# A Nanobody on the Ribonuclease P Protein: A Case Study in Recognition

The target is the protein component of ribonuclease P from Betaproteobacteria, part of the enzyme that trims the leading end of precursor transfer RNA. The sequence may be one domain of the protein.

Target sequence: MPKSHRLRKANEFSSVIQFKCSASSEFLQIFAKPNNLAHSRLGLIVASKIEQLAAKRNRVKRLLRELFREQQRDLAGLDMVVRLRRPVIRDDSSRMIDEARALMLQLQRCCG

The binder is a nanobody of 116 residues. Residues are numbered sequentially along each chain, not by an antibody scheme.

Starting design: EVQLVESGGGQVETGGSLRLSCQASGSLSSLYNMAWFRQRPGKEREFVATIAIRSGFKTYGSSVKGRFTISRDNAKSTVYLQMNSLKPEDTAVYYCYAGTDDTESWGQGTQVTVSS

The predicted pose of the binder on its target:
Amino acid sequence: MPKSHRLRKANEFSSVIQFKCSASSEFLQIFAKPNNLAHSRLGLIVASKIEQLAAKRNRVKRLLRELFREQQRDLAGLDMVVRLRRPVIRDDSSRMIDEARALMLQLQRCCG
Amino acid sequence: EVQLVESGGGQVETGGSLRLSCQASGSLSSLYNMAWFRQRPGKEREFVATIAIRSGFKTYGSSVKGRFTISRDNAKSTVYLQMNSLKPEDTAVYYCYAGTDDTESWGQGTQVTVSS
């Protein structure tokens, strides 16, 4: 996923979160905001207090980035912040991804 | 590689309408989105509207929201910009944009002039 498609600065994350377009699931909370760009961007919040093992945090990030890359044909002009709410054990990974896909579609209606 | 050709620019009075077209050709299977940008006199190029190719989801720049509509005819590989309630501030060169996995493609631009 190109650098131009990632949120990196703290003020970018805060701007999206404060826009008040969000939805939650068991594993995730997703925030969205129109960004005045042709493409969408992704920010990830996977806190160590939620998932203490770095390898597991990196796996969650990788899974969510792969999903977002696949969704580029459905997403345009939104900044999205995805926050992990609970640890993801191996058996939960596909369910977390299904939740993320559903939330991203739901948020298009909120921000469109 | 994607090639883009804009058309439909011209002169119109304040309050009038124009419809811009952008036809895409080349390696179209890799398209993620198409968009319109504009460059007003003395200003940097700015975002106008974008449309996601698969879902048709759209977003607009704040200065044109409610007045401009982006749409796509998948069969013709063409994206349109319907511009209503035009103002002198909308005078600009309008550029078509296409995004793919690794690249951006730009058209040559079409002039829109809105007289007072």

Structures and outcomes alike are computed here; every effect on binding is a model's prediction, not an experimental finding.

The starting design sits over two loops of the target and the helix and strand ends beside them. Around the target's A38, the binder's F37, F47 and Y97 pack closely, while the side chains of N33 and T50 hydrogen-bond to its backbone. CDR2 runs along the target's 73–78 stretch: the backbones of I53 and R54 pair with that of R73, the R54 side chain forms a salt bridge with D74, and S55 hydrogen-bonds to the backbone of D74. Further along, F57 packs on L78, Q108 and G112, and T59 on G77. In CDR1, Y32 lies on Q72 and R73.

Each change below is made on the best design so far, called the template.

## 1. A35D

A35, in CDR1, only grazes the target's A38. The change puts an acid in place of a small nonpolar side chain.

Relative to the template, A35D is predicted to be strongly detrimental to binding the target, and the template stays as it was. The model gives no pose firm enough to read contacts from. A likely reason is that a charged group is poorly suited to a spot beside the nonpolar A38.

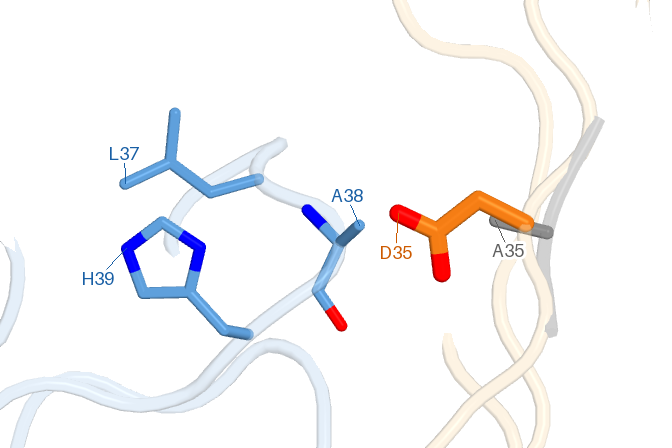
Close-up of A35D, laid onto the earlier design's pose, with the old side chain gray, the new one orange and the target's L37, A38 and H39 blue. In every panel, a dashed line is a polar contact in that particular model; the text counts only contacts that most of the models share.

## 2. S29A

S29, in CDR1, uses its backbone to hydrogen-bond to the target's R73. The change removes the side chain's hydroxyl.

As a result of S29A, predicted affinity toward the target is neither gained nor lost, and the template is kept. A29 makes the same backbone hydrogen bond to R73. This fits the chemistry: the bond never depended on the side chain.

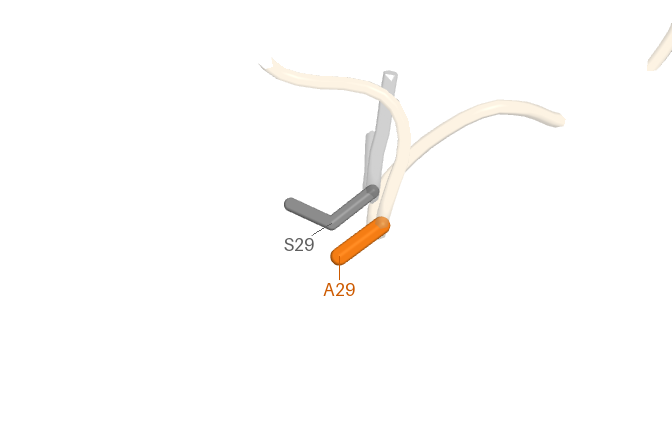
Close-up of S29A, where no target residue lies close enough to be drawn.

## 3. L31M and I51H

Two changes come together. L31, in CDR1, lightly touches the target's R73; I51, in CDR2, lightly touches A76. One becomes a different nonpolar side chain, the other a polar, aromatic one.

For binding to the target, the pair is predicted to be harmful, by a wide margin, so the template stands. No reliable pose emerges, and the result cannot be divided between the two. Histidine's polarity at a formerly nonpolar position is one possible cause.

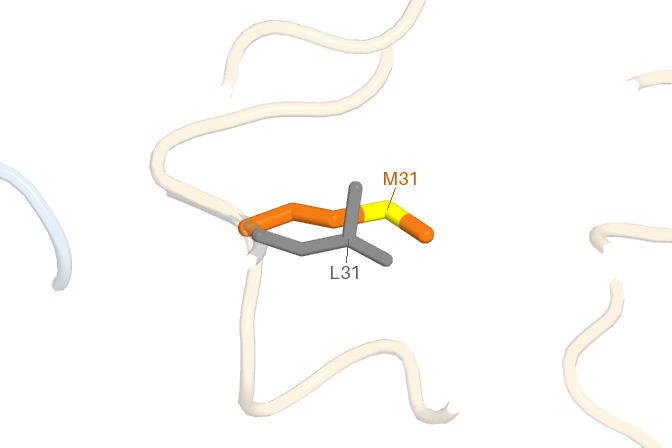
Close-up of L31M, laid onto the earlier design's pose, with no target residue close enough to be drawn.

## 4. L31T

L31 is changed again, this time alone and to a smaller, more polar residue. In the template it makes only slight contact with the target's R73.

After L31T, the binder is predicted to bind as before, and the template is unchanged. T31 has the same slight contact with R73. With so little resting on this side chain, there is probably little to lose.

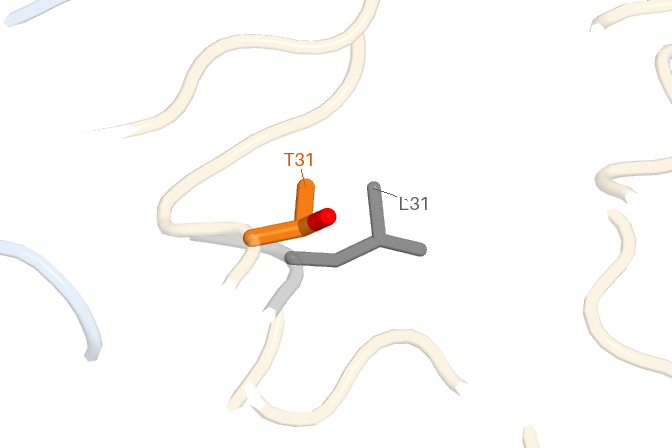
Close-up of L31T, with no target residue close enough to be drawn.

## 5. T103S

T103, in CDR3, has no steady contact with the target. Serine keeps the hydroxyl and drops a methyl group.

T103S is evaluated for its effect on binding to the target, and the computed call is neutral; the template remains. S103 makes no steady contact either, which is consistent with a small change away from the interface.

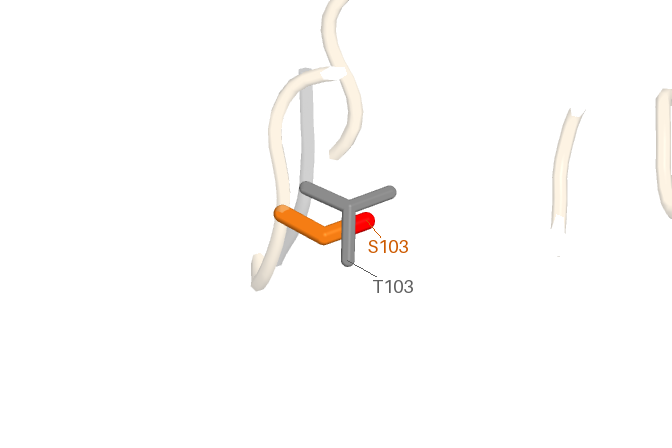
Close-up of T103S, with no target residue close enough to be drawn.

## 6. D101E

D101, in CDR3, also lacks a steady contact with the target. Glutamate carries the same negative charge on a side chain one carbon longer.

When D101E is applied, predicted contact with the target should strengthen plainly, and this design becomes the template. E101 now packs on the target's R69 and forms a salt bridge with it. The extra length probably lets the acid reach this positive partner.

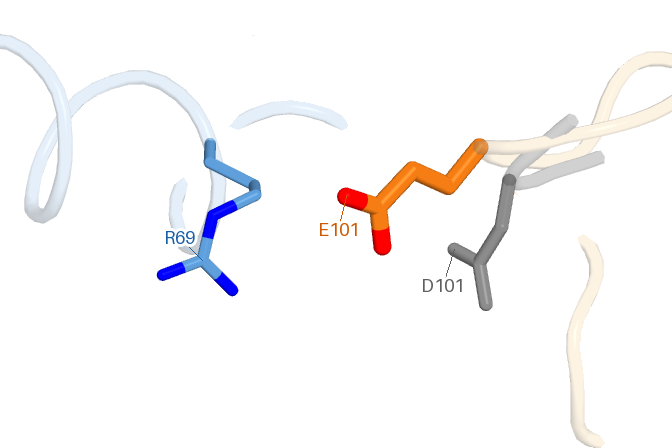
Close-up of D101E beside the target's R69.

## 7. S30G and T50S

S30, in CDR1, lightly touches the target's R73. T50, in CDR2, does more: its side chain hydrogen-bonds to the backbone of A38 and packs on A38 and A76. The two changes trim both residues.

Relative to the template, the pair is predicted to be severely detrimental to binding the target, and it is not carried forward. There is no dependable pose. Losing threonine's methyl group may weaken the packing at T50, but S30G could contribute too.

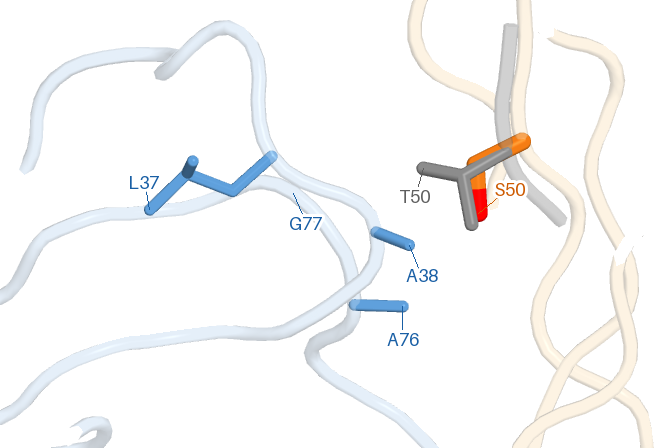
Close-up of T50S near the target's L37, A38, A76 and G77.

## 8. S55T

S55, in CDR2, packs on the target's D74, and its side chain hydrogen-bonds to D74's backbone. Threonine adds one methyl group.

As a result of S55T, predicted affinity toward the target is lost, and heavily; the template stays. T55 still packs on D74 but no longer makes the hydrogen bond. Elsewhere, T50 loses its hydrogen bond and packing at A38, and A52 its packing on L75. The added bulk may be too much for a tight spot.

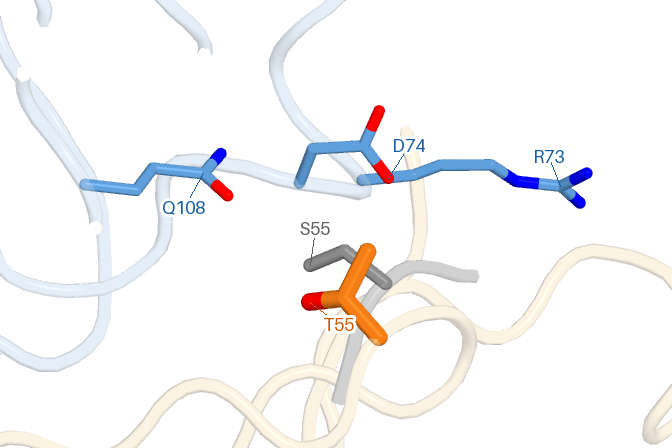
Close-up of S55T near the target's R73, D74 and Q108.

## 9. I53V and T59Q

Both residues are in CDR2. I53 pairs backbone to backbone with the target's R73, and T59 packs on G77. One change shortens a nonpolar side chain; the other installs a longer one ending in an amide.

For binding to the target, the pair is predicted to be beneficial, by a plain margin, and both changes enter the template. V53 keeps its backbone pairing and also packs on R73. Q59 packs on P34 and G77, and its side chain hydrogen-bonds to the backbone of C111. S55 adds a backbone hydrogen bond to D74. Glutamine's reach and polarity plausibly help, though the two changes are not separated.

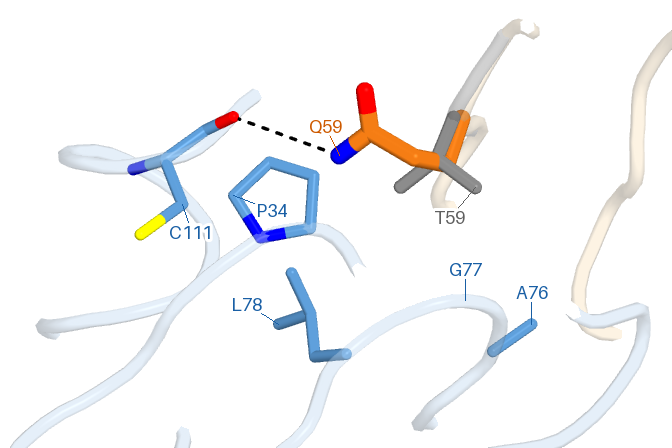
Close-up of T59Q near the target's P34, A76, G77, L78 and C111.

## 10. T100G

T100, in CDR3, has no steady contact with the target. Glycine removes its side chain entirely.

After T100G, the binder is predicted to bind more tightly, a plain improvement, and the change joins the template. G100 comes only into faint contact with the target's H5, while N33 trades its hydrogen bond to the backbone of A38 for packing on that residue. These shifts do not clearly explain the gain.

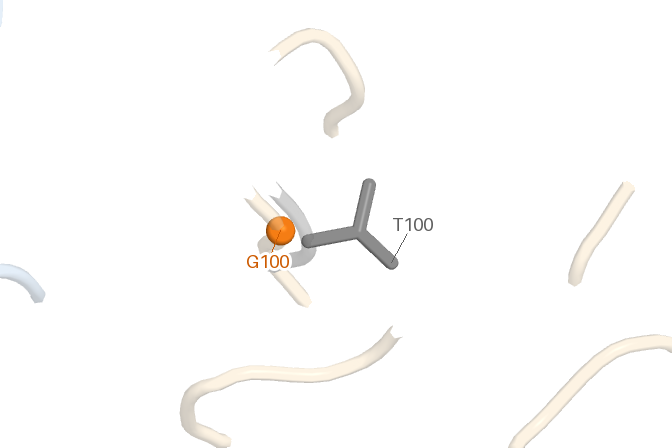
Close-up of T100G, with no target residue close enough to be drawn.

## 11. R54Y and S55Y

These CDR2 neighbors both become tyrosine. R54 forms a salt bridge with the target's D74, hydrogen-bonds to the backbone of E70, and pairs by backbone with R73. S55 packs on D74 and hydrogen-bonds to it through both side chain and backbone.

The double change is evaluated for its effect on binding to the target, and the predicted call is strongly unfavorable; the template is kept. Y54 retains the backbone pairing and packs on R73 and D74, while Y55 packs on D74 and L105. The salt bridge and the side-chain hydrogen bonds are gone. Tyrosine cannot replace arginine's charge, but the share owed to each change is unknown.

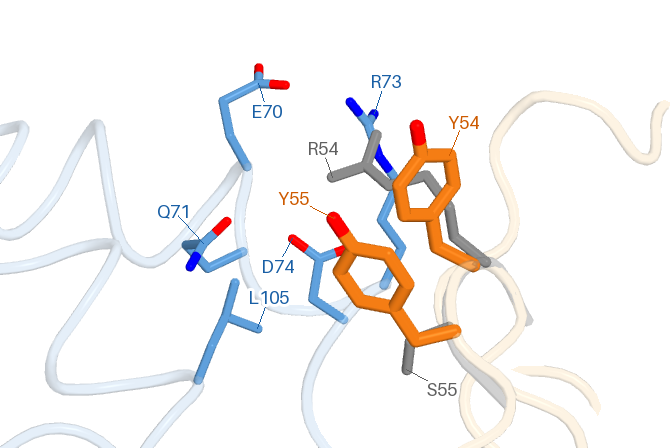
Close-up of R54Y and S55Y near the target's E70, Q71, R73, D74 and L105.

## 12. L31T and Y32R

In CDR1, L31 lightly touches the target's R73, and Y32 packs on Q72 and R73. Here threonine replaces the first and arginine the second.

When L31T and Y32R are applied, predicted contact with the target should weaken greatly, so the template stands. R32 still packs on Q72 and R73, but V53 loses both its backbone pairing and its packing at R73, and the binder's R54 comes close to that like charge. L31T alone was neutral on an earlier template, so suspicion falls on a positive charge placed beside R73.

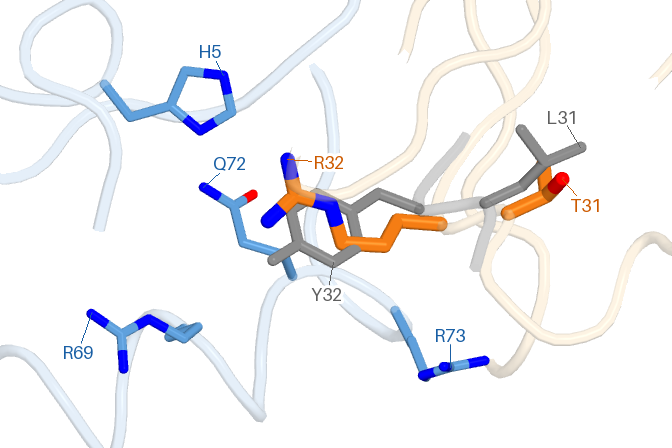
Close-up of L31T and Y32R near the target's H5, R69, Q72 and R73.

## 13. F57R

F57, in CDR2, packs on the target's A76, L78, Q108 and G112. Arginine exchanges the aromatic ring for a long, charged side chain.

Relative to the template, F57R is predicted to be detrimental to binding the target, by a plain margin, and is not kept. R57 hydrogen-bonds to the backbones of A76, Q108 and C111, yet packs only on L78 and Q108. T50 also loses its hydrogen bond to A38. The new polar contacts apparently do not repay the lost nonpolar packing.

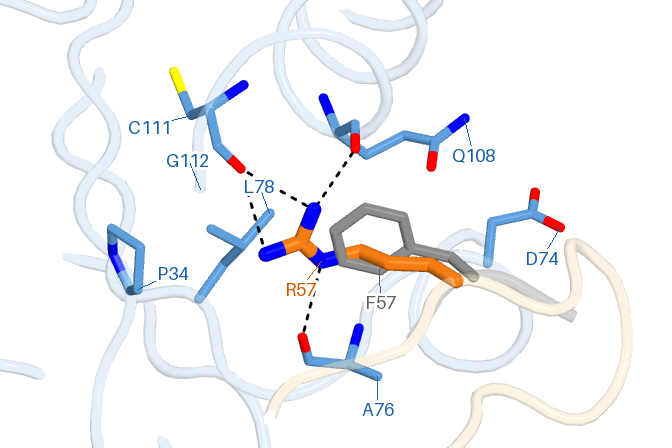
Close-up of F57R near the target's P34, D74, A76, L78, Q108, C111 and G112.

## 14. T103S

The CDR3 change from threonine to serine returns, now on the current template. T103 still has no steady contact with the target.

As a result of T103S, predicted affinity toward the target is neither gained nor lost, and the template is unchanged. S103 likewise touches nothing steadily, in keeping with a mild change off the interface.

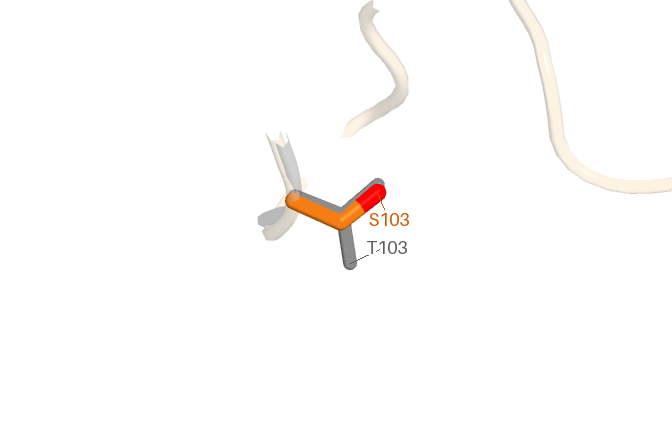
Close-up of T103S on the current template, with no target residue close enough to be drawn.

## 15. A52W

A52, in CDR2, packs on the target's D74 and L75 with a single methyl group. Tryptophan is the largest side chain available.

For binding to the target, A52W is predicted to be harmful, by a large margin, and the template remains. The model finds no trustworthy pose. Most likely, so large a ring system does not fit where alanine sat close to the target.

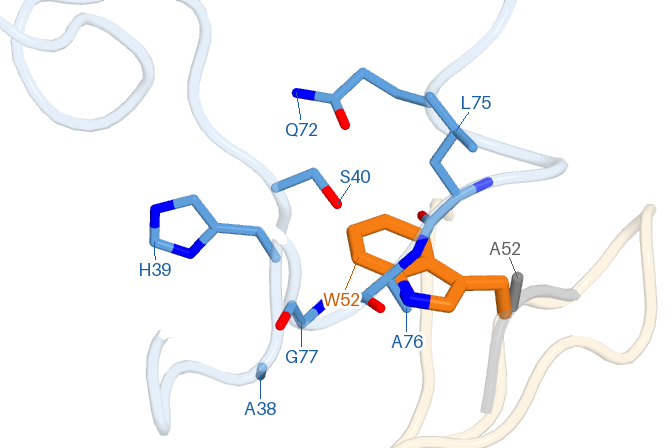
Close-up of A52W, laid onto the earlier design's pose, near the target's A38, H39, S40, Q72, L75, A76 and G77.

## 16. Y32E

Y32, in CDR1, packs on the target's Q72 and R73. Glutamate gives up the aromatic ring and brings a negative charge.

After Y32E, the binder is predicted to bind as before, so the template is retained. E32 packs on the same two residues. Its charge is opposite to that of R73, which may offset the loss of the ring.

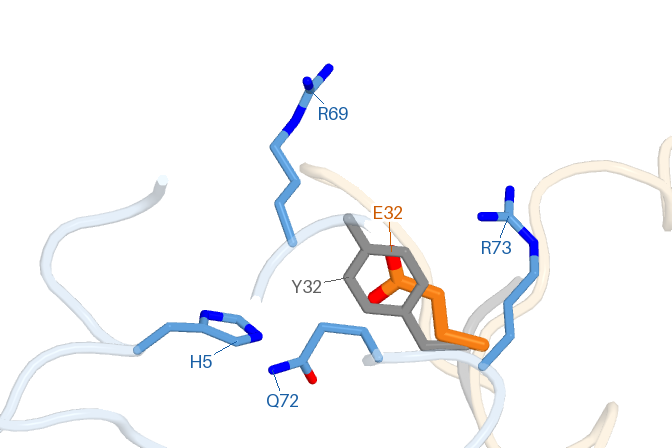
Close-up of Y32E near the target's H5, R69, Q72 and R73.

## 17. L31M and N33K

Both residues are in CDR1. L31 lightly touches the target's R73, and N33 packs on A38. Methionine and lysine take their places.

The pair is evaluated for its effect on binding to the target, and the predicted call is strongly unfavorable; the template stays. M31 has no steady contact, and K33 only skims A38 and G77. T50 loses its hydrogen bond and packing at A38, and A52 its packing on L75. Lysine's length and charge may disturb this close-packed region, but the two changes are not separated.

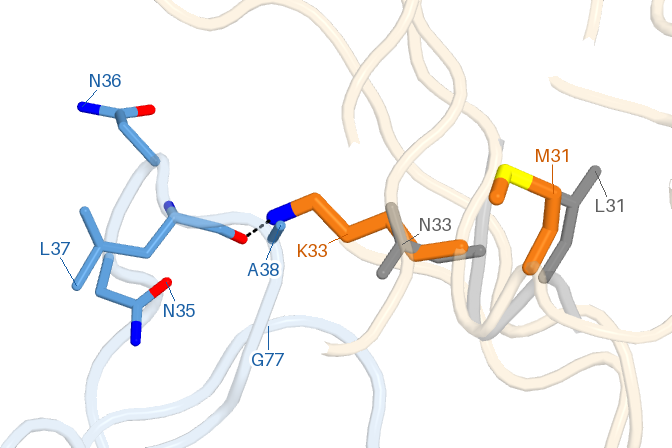
Close-up of N33K and L31M, with the old binder laid onto the new pose, near the target's N35, N36, L37, A38 and G77.

## 18. F57L

F57 packs on the target's A76, L78, Q108 and G112. Leucine is also nonpolar, but smaller and without a ring.

When F57L is applied, predicted contact with the target should weaken plainly, and the template is kept. L57 packs only on Q108, and Q59 loses its hydrogen bond to the backbone of C111. The smaller side chain probably covers too little of this surface.

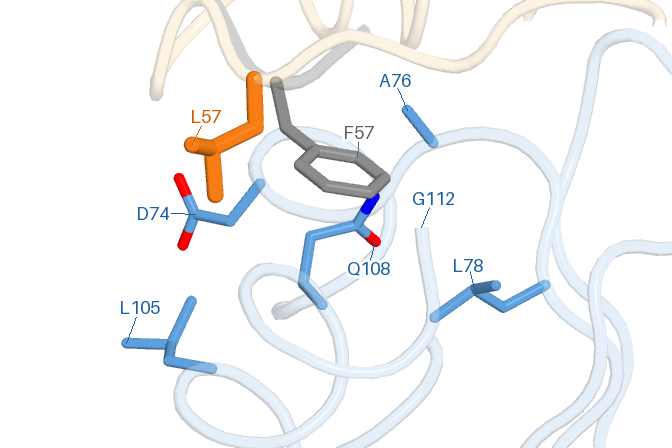
Close-up of F57L near the target's D74, A76, L78, L105, Q108 and G112.

## 19. Y97D and E101Q

Both residues are in CDR3. Y97 packs on the target's A38, while E101 packs on P2 and R69 and forms a salt bridge with R69. One change replaces an aromatic ring with an acid; the other neutralizes an acid.

Relative to the template, the pair is predicted to be severely detrimental to binding the target, and the template stands. No pose is secure enough to interpret. Glutamine cannot form the salt bridge, and aspartate lacks tyrosine's ring, but either change could dominate.

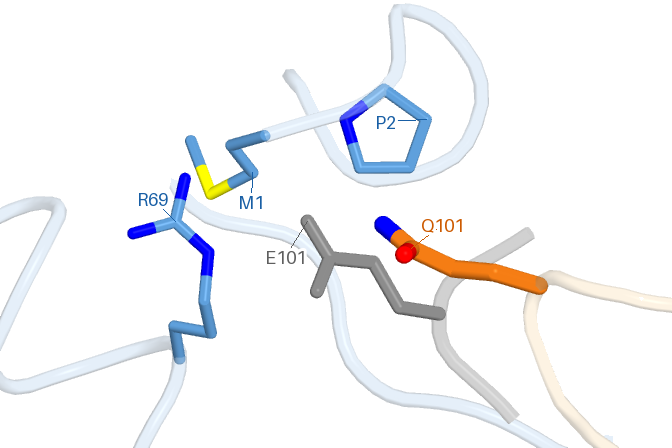
Close-up of E101Q, laid onto the earlier design's pose, near the target's M1, P2 and R69.

## The final design

The best design overall is the template that emerged from T100G. It carries I53V, T59Q, T100G and D101E, and is predicted to bind far better than the starting design.

Final design: EVQLVESGGGQVETGGSLRLSCQASGSLSSLYNMAWFRQRPGKEREFVATIAVRSGFKQYGSSVKGRFTISRDNAKSTVYLQMNSLKPEDTAVYYCYAGGEDTESWGQGTQVTVSS

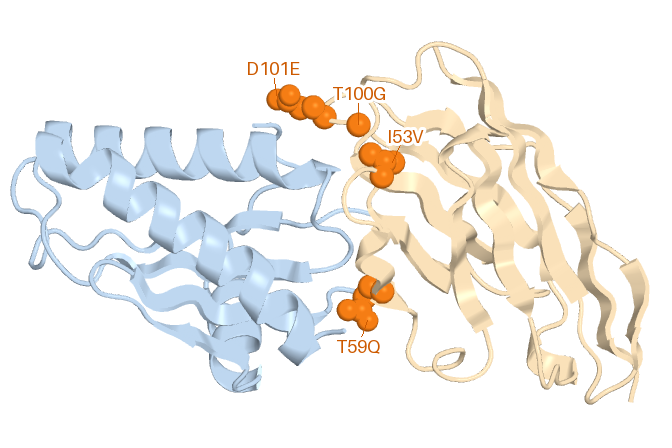
The whole final complex, with the target pale blue, the binder pale orange and the side chains that differ from the start shown as orange spheres.

## What this target wants from a binder

Around the target's A38, the predictions favor a close-packed, largely nonpolar surround: F37, F47 and Y97, with T50 adding a hydrogen bond. An acid at position 35 is predicted to do great harm. Changes at 33, 50 and 97 also fare badly, but only in combinations, so their separate weights remain open.

Along R73 to L75, they favor a small residue at 52 and serine at 55, where even one extra methyl group is predicted to be costly. R54 pairs its charge with D74, though it was changed only together with S55. Position 32 accepts tyrosine or glutamate; arginine, tried with L31T, looks unwise beside R73.

Over A76, L78, Q108 and G112, position 57 wants a broad aromatic side chain: neither leucine nor arginine is predicted to match phenylalanine. Nearby, glutamine at 59 can reach the backbone of C111, though its predicted benefit was seen only together with I53V.

At R69, the predictions favor an acid long enough to make contact, as glutamate at 101 does where aspartate does not. Positions 29 and 103 tolerate the small changes tried, as does 31 when changed to threonine. Glycine at 100 is favored for reasons the contacts leave unclear. The broad cautions are to avoid bulk where the fit is tight, charge beside A38, and positive charge near R73 without an acidic partner.